# Fitting a helical minibinder to a T9SS sorting domain

A protein surface that mixes greasy and charged side chains poses a chemical problem: a binder gains by covering the greasy ones, but pays for any charge it strips of water and leaves unpaired. Here that surface belonged to a T9SS type A sorting domain-containing protein from a Flavobacteriales bacterium.

Target sequence, possibly one domain of the protein: MQSGVYIYPNPIKENVTIRINNFNGNIQTEVYDLIGHRLQSTNETTFSLQDYAIEIYILKVAYGDKLQEVKVIKQ

Starting minibinder, 79 residues: SERAIITKLKAMFEMFGMSPEAARAFQDEVLREVRRRFPDGDYRGVSKELVDRIVAKYADDINGPELFAELLLNAFANL

Here is the predicted structure of the unmutated complex.
Amino acid sequence: MQSGVYIYPNPIKENVTIRINNFNGNIQTEVYDLIGHRLQSTNETTFSLQDYAIEIYILKVAYGDKLQEVKVIKQ
Amino acid sequence: SERAIITKLKAMFEMFGMSPEAARAFQDEVLREVRRRFPDGDYRGVSKELVDRIVAKYADDINGPELFAELLLNAFANL
């Protein structure tokens, strides 16, 4: 069974939370727009998109030696 | 440009749970309608009414059609 990266809520009104099953290390997340601009970088598991326009964003979640991209919707 | 809208729609189709068949029909209808209404190719004038009408036709195929419509309208506005 694959370790899972869970990102919620989606759509996101203000705060987004990243949870990774079966992982106890540090998490680094970068947020990108669809054209590739990095909008923030954080080591927090909950962080704000409050000032973001309603749009699709890409979260790049780095943990251990892995990287996962997830598309999310800000509303 | 049409390419920007098509790229955005493809991401939206996946995220909003549209079947390939509904997604193709929706994309074809959107492009047909904007080409007819804006023959000069400037789609920034696409109205909320037009977007809402097309999305309403496919609402049963979209998980969250109201947010879908808002994102599509914003995509046109930001061209």

Each variant carried one or more swaps and was compared with the parent sequence, meaning the best design up to that point. All complexes were computer models, and the binding outcomes were predicted from them rather than measured.

## Variant 1: K8E, E70G and L71K

K8E reversed a charge on binder helix 1, while E70G removed an acid from helix 4 and L71K put a charge next to it. The starting design had no reliable docking position, so the old residues' partners were unknown.

In this variant, the binder's predicted hold on the target was weaker. Its placement also stayed uncertain, leaving no contacts to explain the loss.

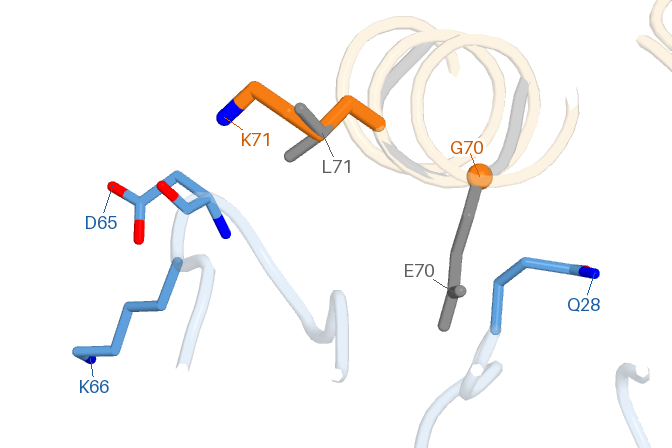
L71K and E70G, with the old binder laid onto the new pose, old side chains in gray, new ones in orange, and target Q28, D65 and K66 in blue. Dashes in these pictures mark polar contacts in a single prediction; the description keeps to bonds found in a majority of the models.

## Variant 2: E70K

This swap turned an acid on helix 4, whose contacts were unknown, into a base. Predicted affinity went down. The model again failed to settle on a binding position, so the cause remained unclear.

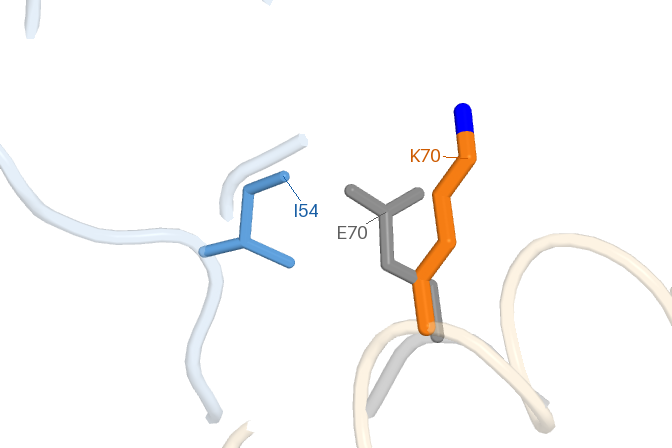
Binder swap E70K with target I54.

## Variant 3: M15W, F16Q and L67S

M15W enlarged a side chain on helix 1, while F16Q beside it and L67S on helix 4 replaced greasy residues with polar ones. None had an established partner.

The result was a loss of predicted affinity. Giving up nonpolar surface may have hurt, but there was no trustworthy complex to confirm it.

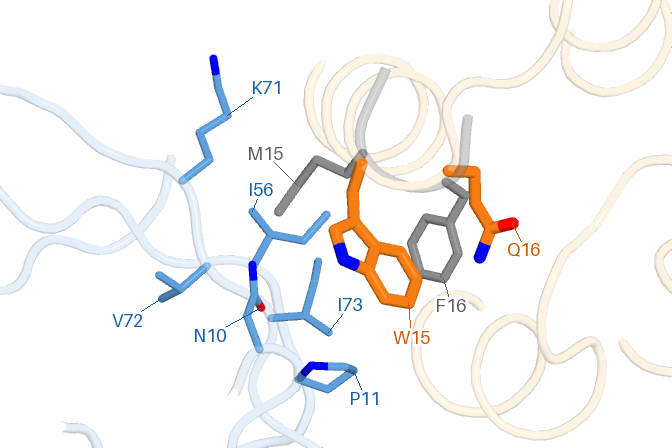
Binder swaps M15W and F16Q with target N10, P11, I56, K71, V72 and I73.

## Variant 4: T7I

T7 on helix 1, also without known contacts, became isoleucine. Variant T7I behaved in the model as a greatly improved binder and became the parent sequence.

The complex now had a well-defined arrangement, with binder I7 resting against target L34. Isoleucine keeps threonine's branched shape but replaces its hydroxyl with an ethyl group, which probably suited the leucine better.

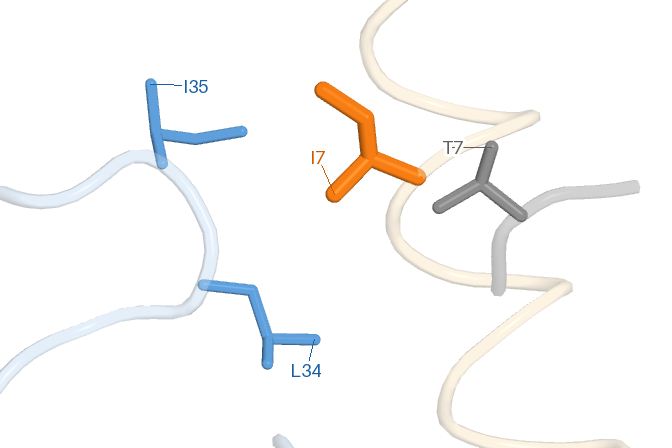
Binder swap T7I with target L34 and I35.

## Variant 5: E70K

The charge reversal was repeated in the new parent sequence, where binder E70 lay against target I54. The predicted interaction with the target was weakened.

K70 found no lasting partner, and binder I7 lost target L34. That change on another helix suggested a shift in how the whole binder sat.

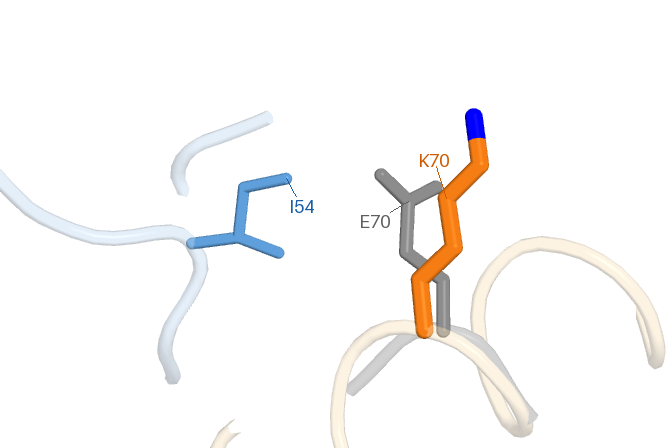
Binder swap E70K with target I54.

## Variant 6: G45E and G64N

Two loop glycines, neither in regular contact with the target, became glutamate and asparagine. The predicted outcome for engagement of the target was an improvement, and both swaps were carried forward.

Neither new residue made a lasting contact, but binder N74 now leaned on target I54. Replacing flexible glycines may have steadied the loops, although the effect could not be assigned to either swap.

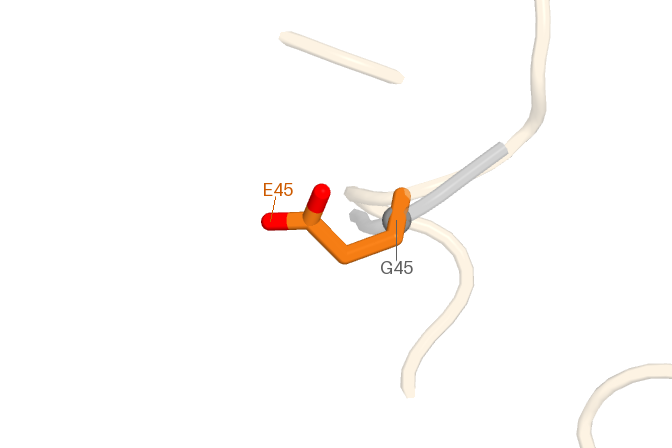
Binder swap G45E, with no target residue near enough to be drawn.

## Variant 7: E70K

Binder E70, which now only grazed target I54 and Q75, again became lysine. The binder's modelled hold on the target was weaker.

K70 still brushed target I54 but no longer reached Q75. So faint a change did little to explain the loss.

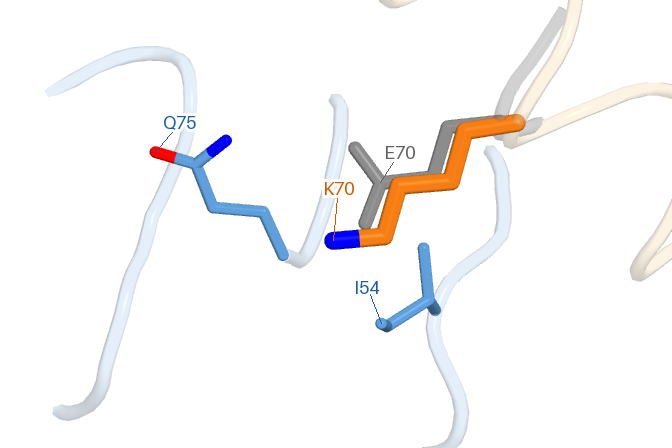
Binder swap E70K with target I54 and Q75.

## Variant 8: A75Y

A75 on helix 4, in glancing contact with target E55, became tyrosine. Predicted affinity went down sharply.

The binder could no longer be placed reliably on the target. A space that accommodated a methyl group probably had no room for an aromatic ring.

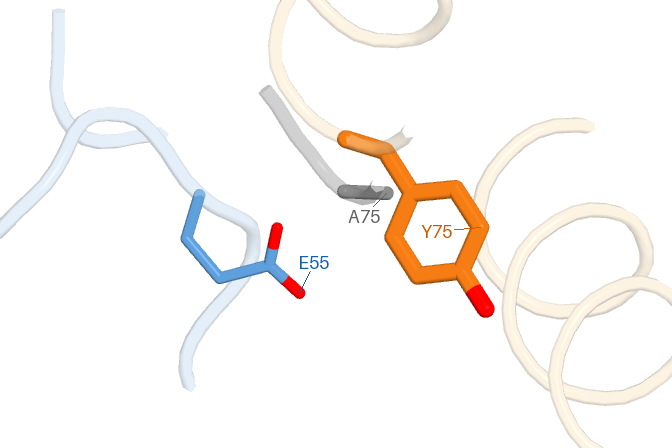
Binder swap A75Y with target E55.

## Variant 9: M12I and E70K

M12 on helix 1, which sat against target I56, became isoleucine. Alongside it, lysine replaced binder E70, which skimmed target I54 and Q75.

Predicted affinity came out roughly at parity, and the parent sequence was retained. Binder I12 kept the contact with target I56, and K70 settled against target I54. Because E70K alone had hurt this same parent, M12I appeared to offset or remove that cost.

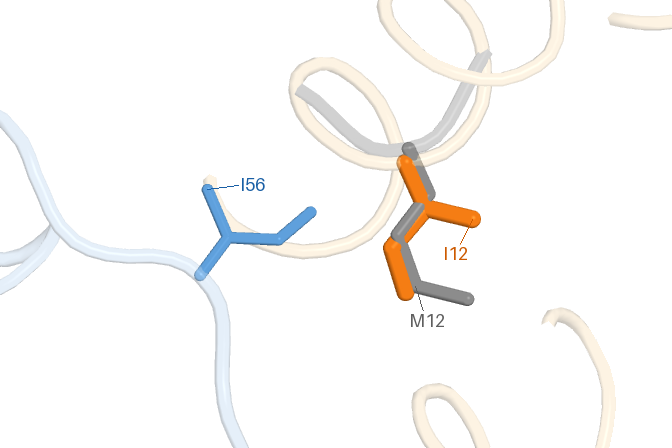
Binder swap M12I with target I56.

## Variant 10: A4V, M12I and N63D

On helix 1, valine replaced A4, which just reached target I35, and isoleucine replaced M12, which lay against target I56. Binder N63, a loop residue with no regular target partner, became aspartate.

This variant behaved as an improved binder in the predictions, and all three swaps entered the parent sequence. V4 made fuller contact with target I35, I12 stayed on target I56, and D63 remained unengaged. Valine's extra methyl groups offered a plausible reason, but no single swap could be credited.

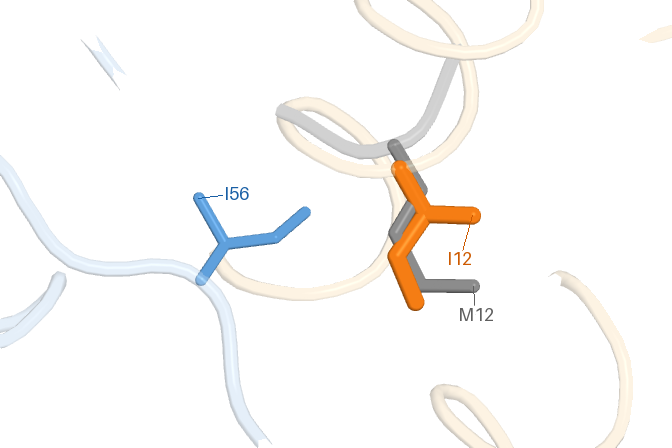
Binder swap M12I with target I56.

## Variant 11: V4Y and K8R

Both swaps enlarged side chains on helix 1. Binder V4 had rested on target I35, while K8 had stretched along target L34 and E55 and formed a salt bridge with the latter.

The computed interaction was greatly weakened. Y4 still met target I35, and R8 kept the salt bridge but lost lysine's packing. Binder L67 gained target P11, whereas I7 and N74 lost their packing and N78 lost a hydrogen bond to target E55. The added bulk may have tilted the binder out of position.

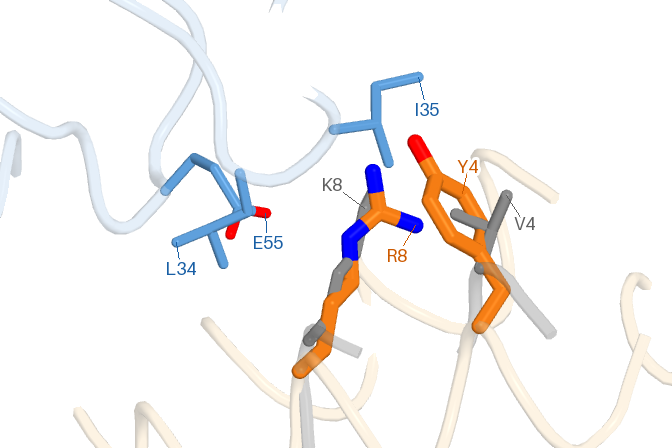
Binder swaps K8R and V4Y with target L34, I35 and E55.

## Variant 12: E14D and A75I

E14D shortened a helix 1 acid that formed a salt bridge with target K71. A75I enlarged the helix 4 alanine that grazed target E55.

The outcome for engagement of the target was a large predicted loss. Both contacts survived, but the hydrogen bond from binder N78 to target E55 disappeared. Crowding at binder position 75 would fit the earlier tyrosine result, though the shorter acid could also have contributed.

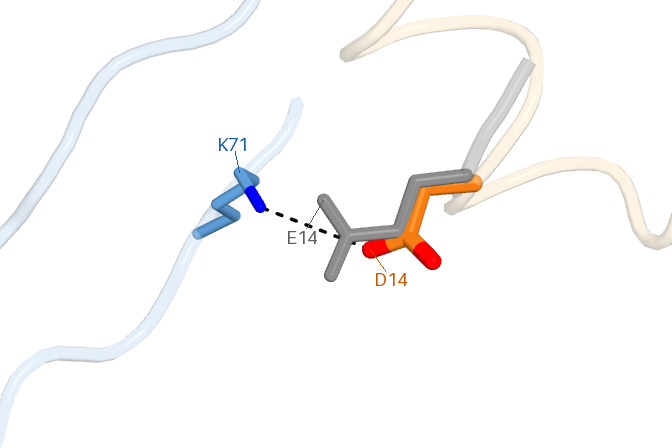
Binder swap E14D with target K71.

## Variant 13: E70K

In the current parent sequence, binder E70 lay against target I54 before the swap to lysine. The binder's predicted hold was essentially unchanged, and the swap was not kept.

K70 preserved that contact, presumably through the hydrocarbon stem that both side chains possess. Both designs that tolerated this lysine carried I12, a hint that its cost depended on the rest of the binder.

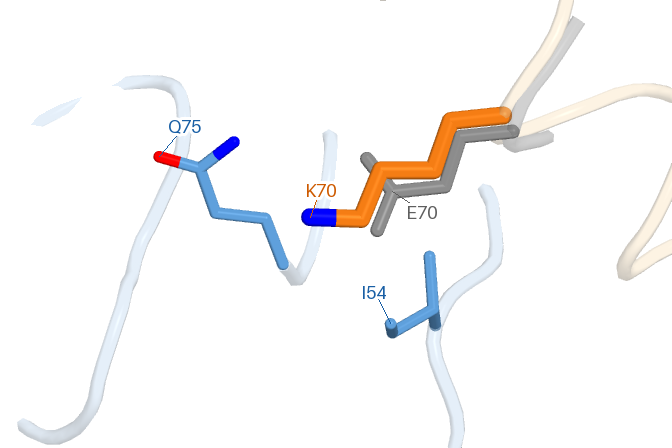
Binder swap E70K with target I54 and Q75.

## Variant 14: E14D, M15Q and N78G

E14D shortened the partner of target K71. M15Q put an amide in place of a methionine that spanned target I56, K71, V72 and I73, and N78G removed the helix 4 side chain at the hydrogen bond to target E55.

Predicted affinity fell steeply. D14 and G78 made no lasting contacts, and Q15 no longer reached target V72. Binder I7 lost target L34, binder L71 lost target I56, and binder N74 exchanged its packing against target I54 for a hydrogen bond to that residue's backbone. Broken polar links and an amide on a greasy patch were both likely costs, but could not be separated.

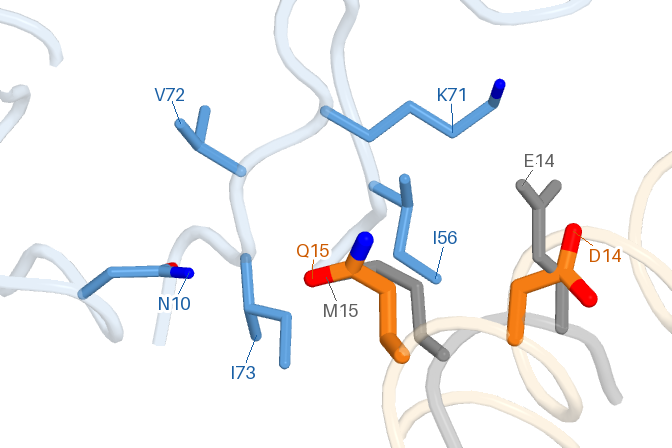
Binder swaps M15Q and E14D with target N10, I56, K71, V72 and I73.

## Variant 15: K8Y

Tyrosine replaced the helix 1 lysine that lay along target L34 and E55 and paired with the glutamate's charge. The swap brought a large loss of predicted affinity.

Y8 retained only target L34, while binder V4 and N74 came away from target I35 and I54, respectively. Lysine apparently did two jobs, packing with its stem and pairing with its tip. Tyrosine managed only some of the packing, much as arginine had managed only the pairing.

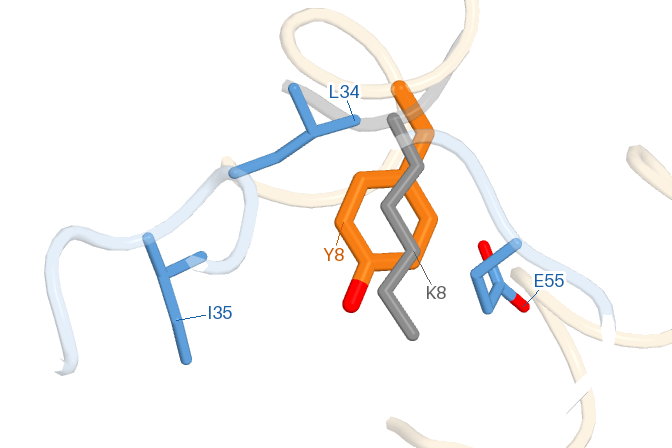
Binder swap K8Y with target L34, I35 and E55.

## Variant 16: L71M

Binder L71 on helix 4, nestled among target I54, E55, I56 and I73, became methionine. Variant L71M behaved in the model as a severely compromised binder.

M71 touched the same residues, so the contacts did not explain the drop. Branched leucine may have filled the space more snugly, with less flexibility to give up on binding.

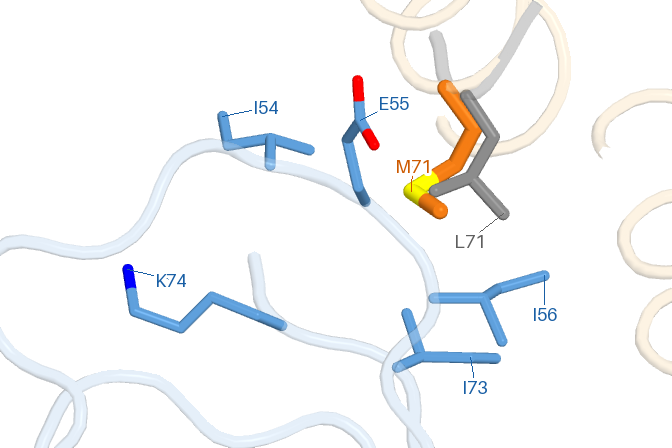
Binder swap L71M with target I54, E55, I56, I73 and K74.

## Variant 17: L67Y

L67 on helix 4, which leaned on target I73, became tyrosine. The predicted interaction with the target was weakened.

Y67 kept target I73 and reached P11, and binder N78 gained packing against target E55. However, binder F16, E70 and L71 lost their packing against target I73, I54 and E55, respectively. The ring seemed to win its new contact by displacing its neighbours.

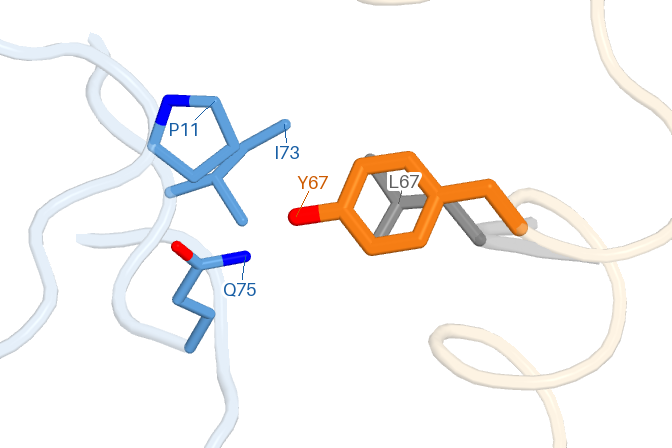
Binder swap L67Y with target P11, I73 and Q75.

## The resulting design and what this target favors

The best design was variant 10, which differed from the start by A4V, T7I, M12I, G45E, N63D and G64N. Its predicted binding was far better than the starting design's, and its interface was modelled with confidence.

Final sequence: SERVIIIKLKAIFEMFGMSPEAARAFQDEVLREVRRRFPDGDYREVSKELVDRIVAKYADDIDNPELFAELLLNAFANL

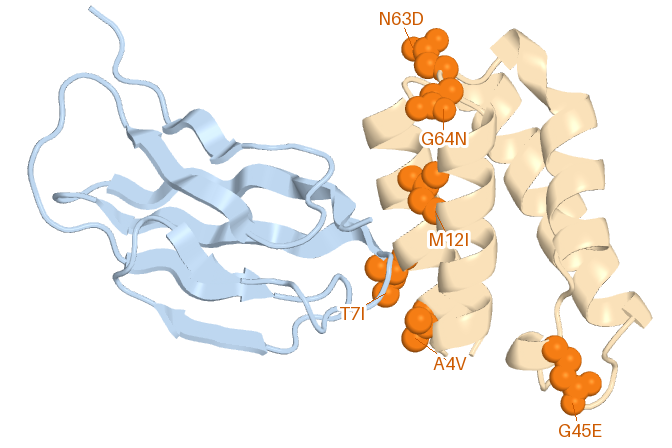
The whole final complex, with the target in pale blue, the binder in pale orange and the side chains that differ from the start as orange spheres.

The predictions favored a closely fitted nonpolar face on binder helices 1 and 4. V4 and I7 covered the target's loop residues I35 and L34, and isoleucine at position 7 gave the clearest gain from a single swap. Binder A11, I12, M15, F16, L67 and L71 covered the strand surface around target I56 and I73. Shape appeared to matter along with greasiness, since leucine was strongly preferred to methionine at binder position 71.

The favored design also gave the target's charges partners. Binder K8 both packed against and paired with target E55, binder N78 hydrogen-bonded to the same acid, and binder E14 paired with target K71. Binder E70 and N74 rested on target I54, and lysine at position 70 never improved on the parent sequence. Away from the interface, the two loop glycines were better replaced, at least as a pair.

The predictions argued against tyrosine at binder positions 8, 67 and 75, with the last best left small. Evidence from combined swaps cautioned, less firmly, against a ring at 4, arginine at 8, a shorter acid at 14, a polar residue at 15 and glycine at 78. Overall, they favored medium-sized aliphatic side chains over the target's leucine and isoleucines, with polar partners long enough to reach the charges beside them.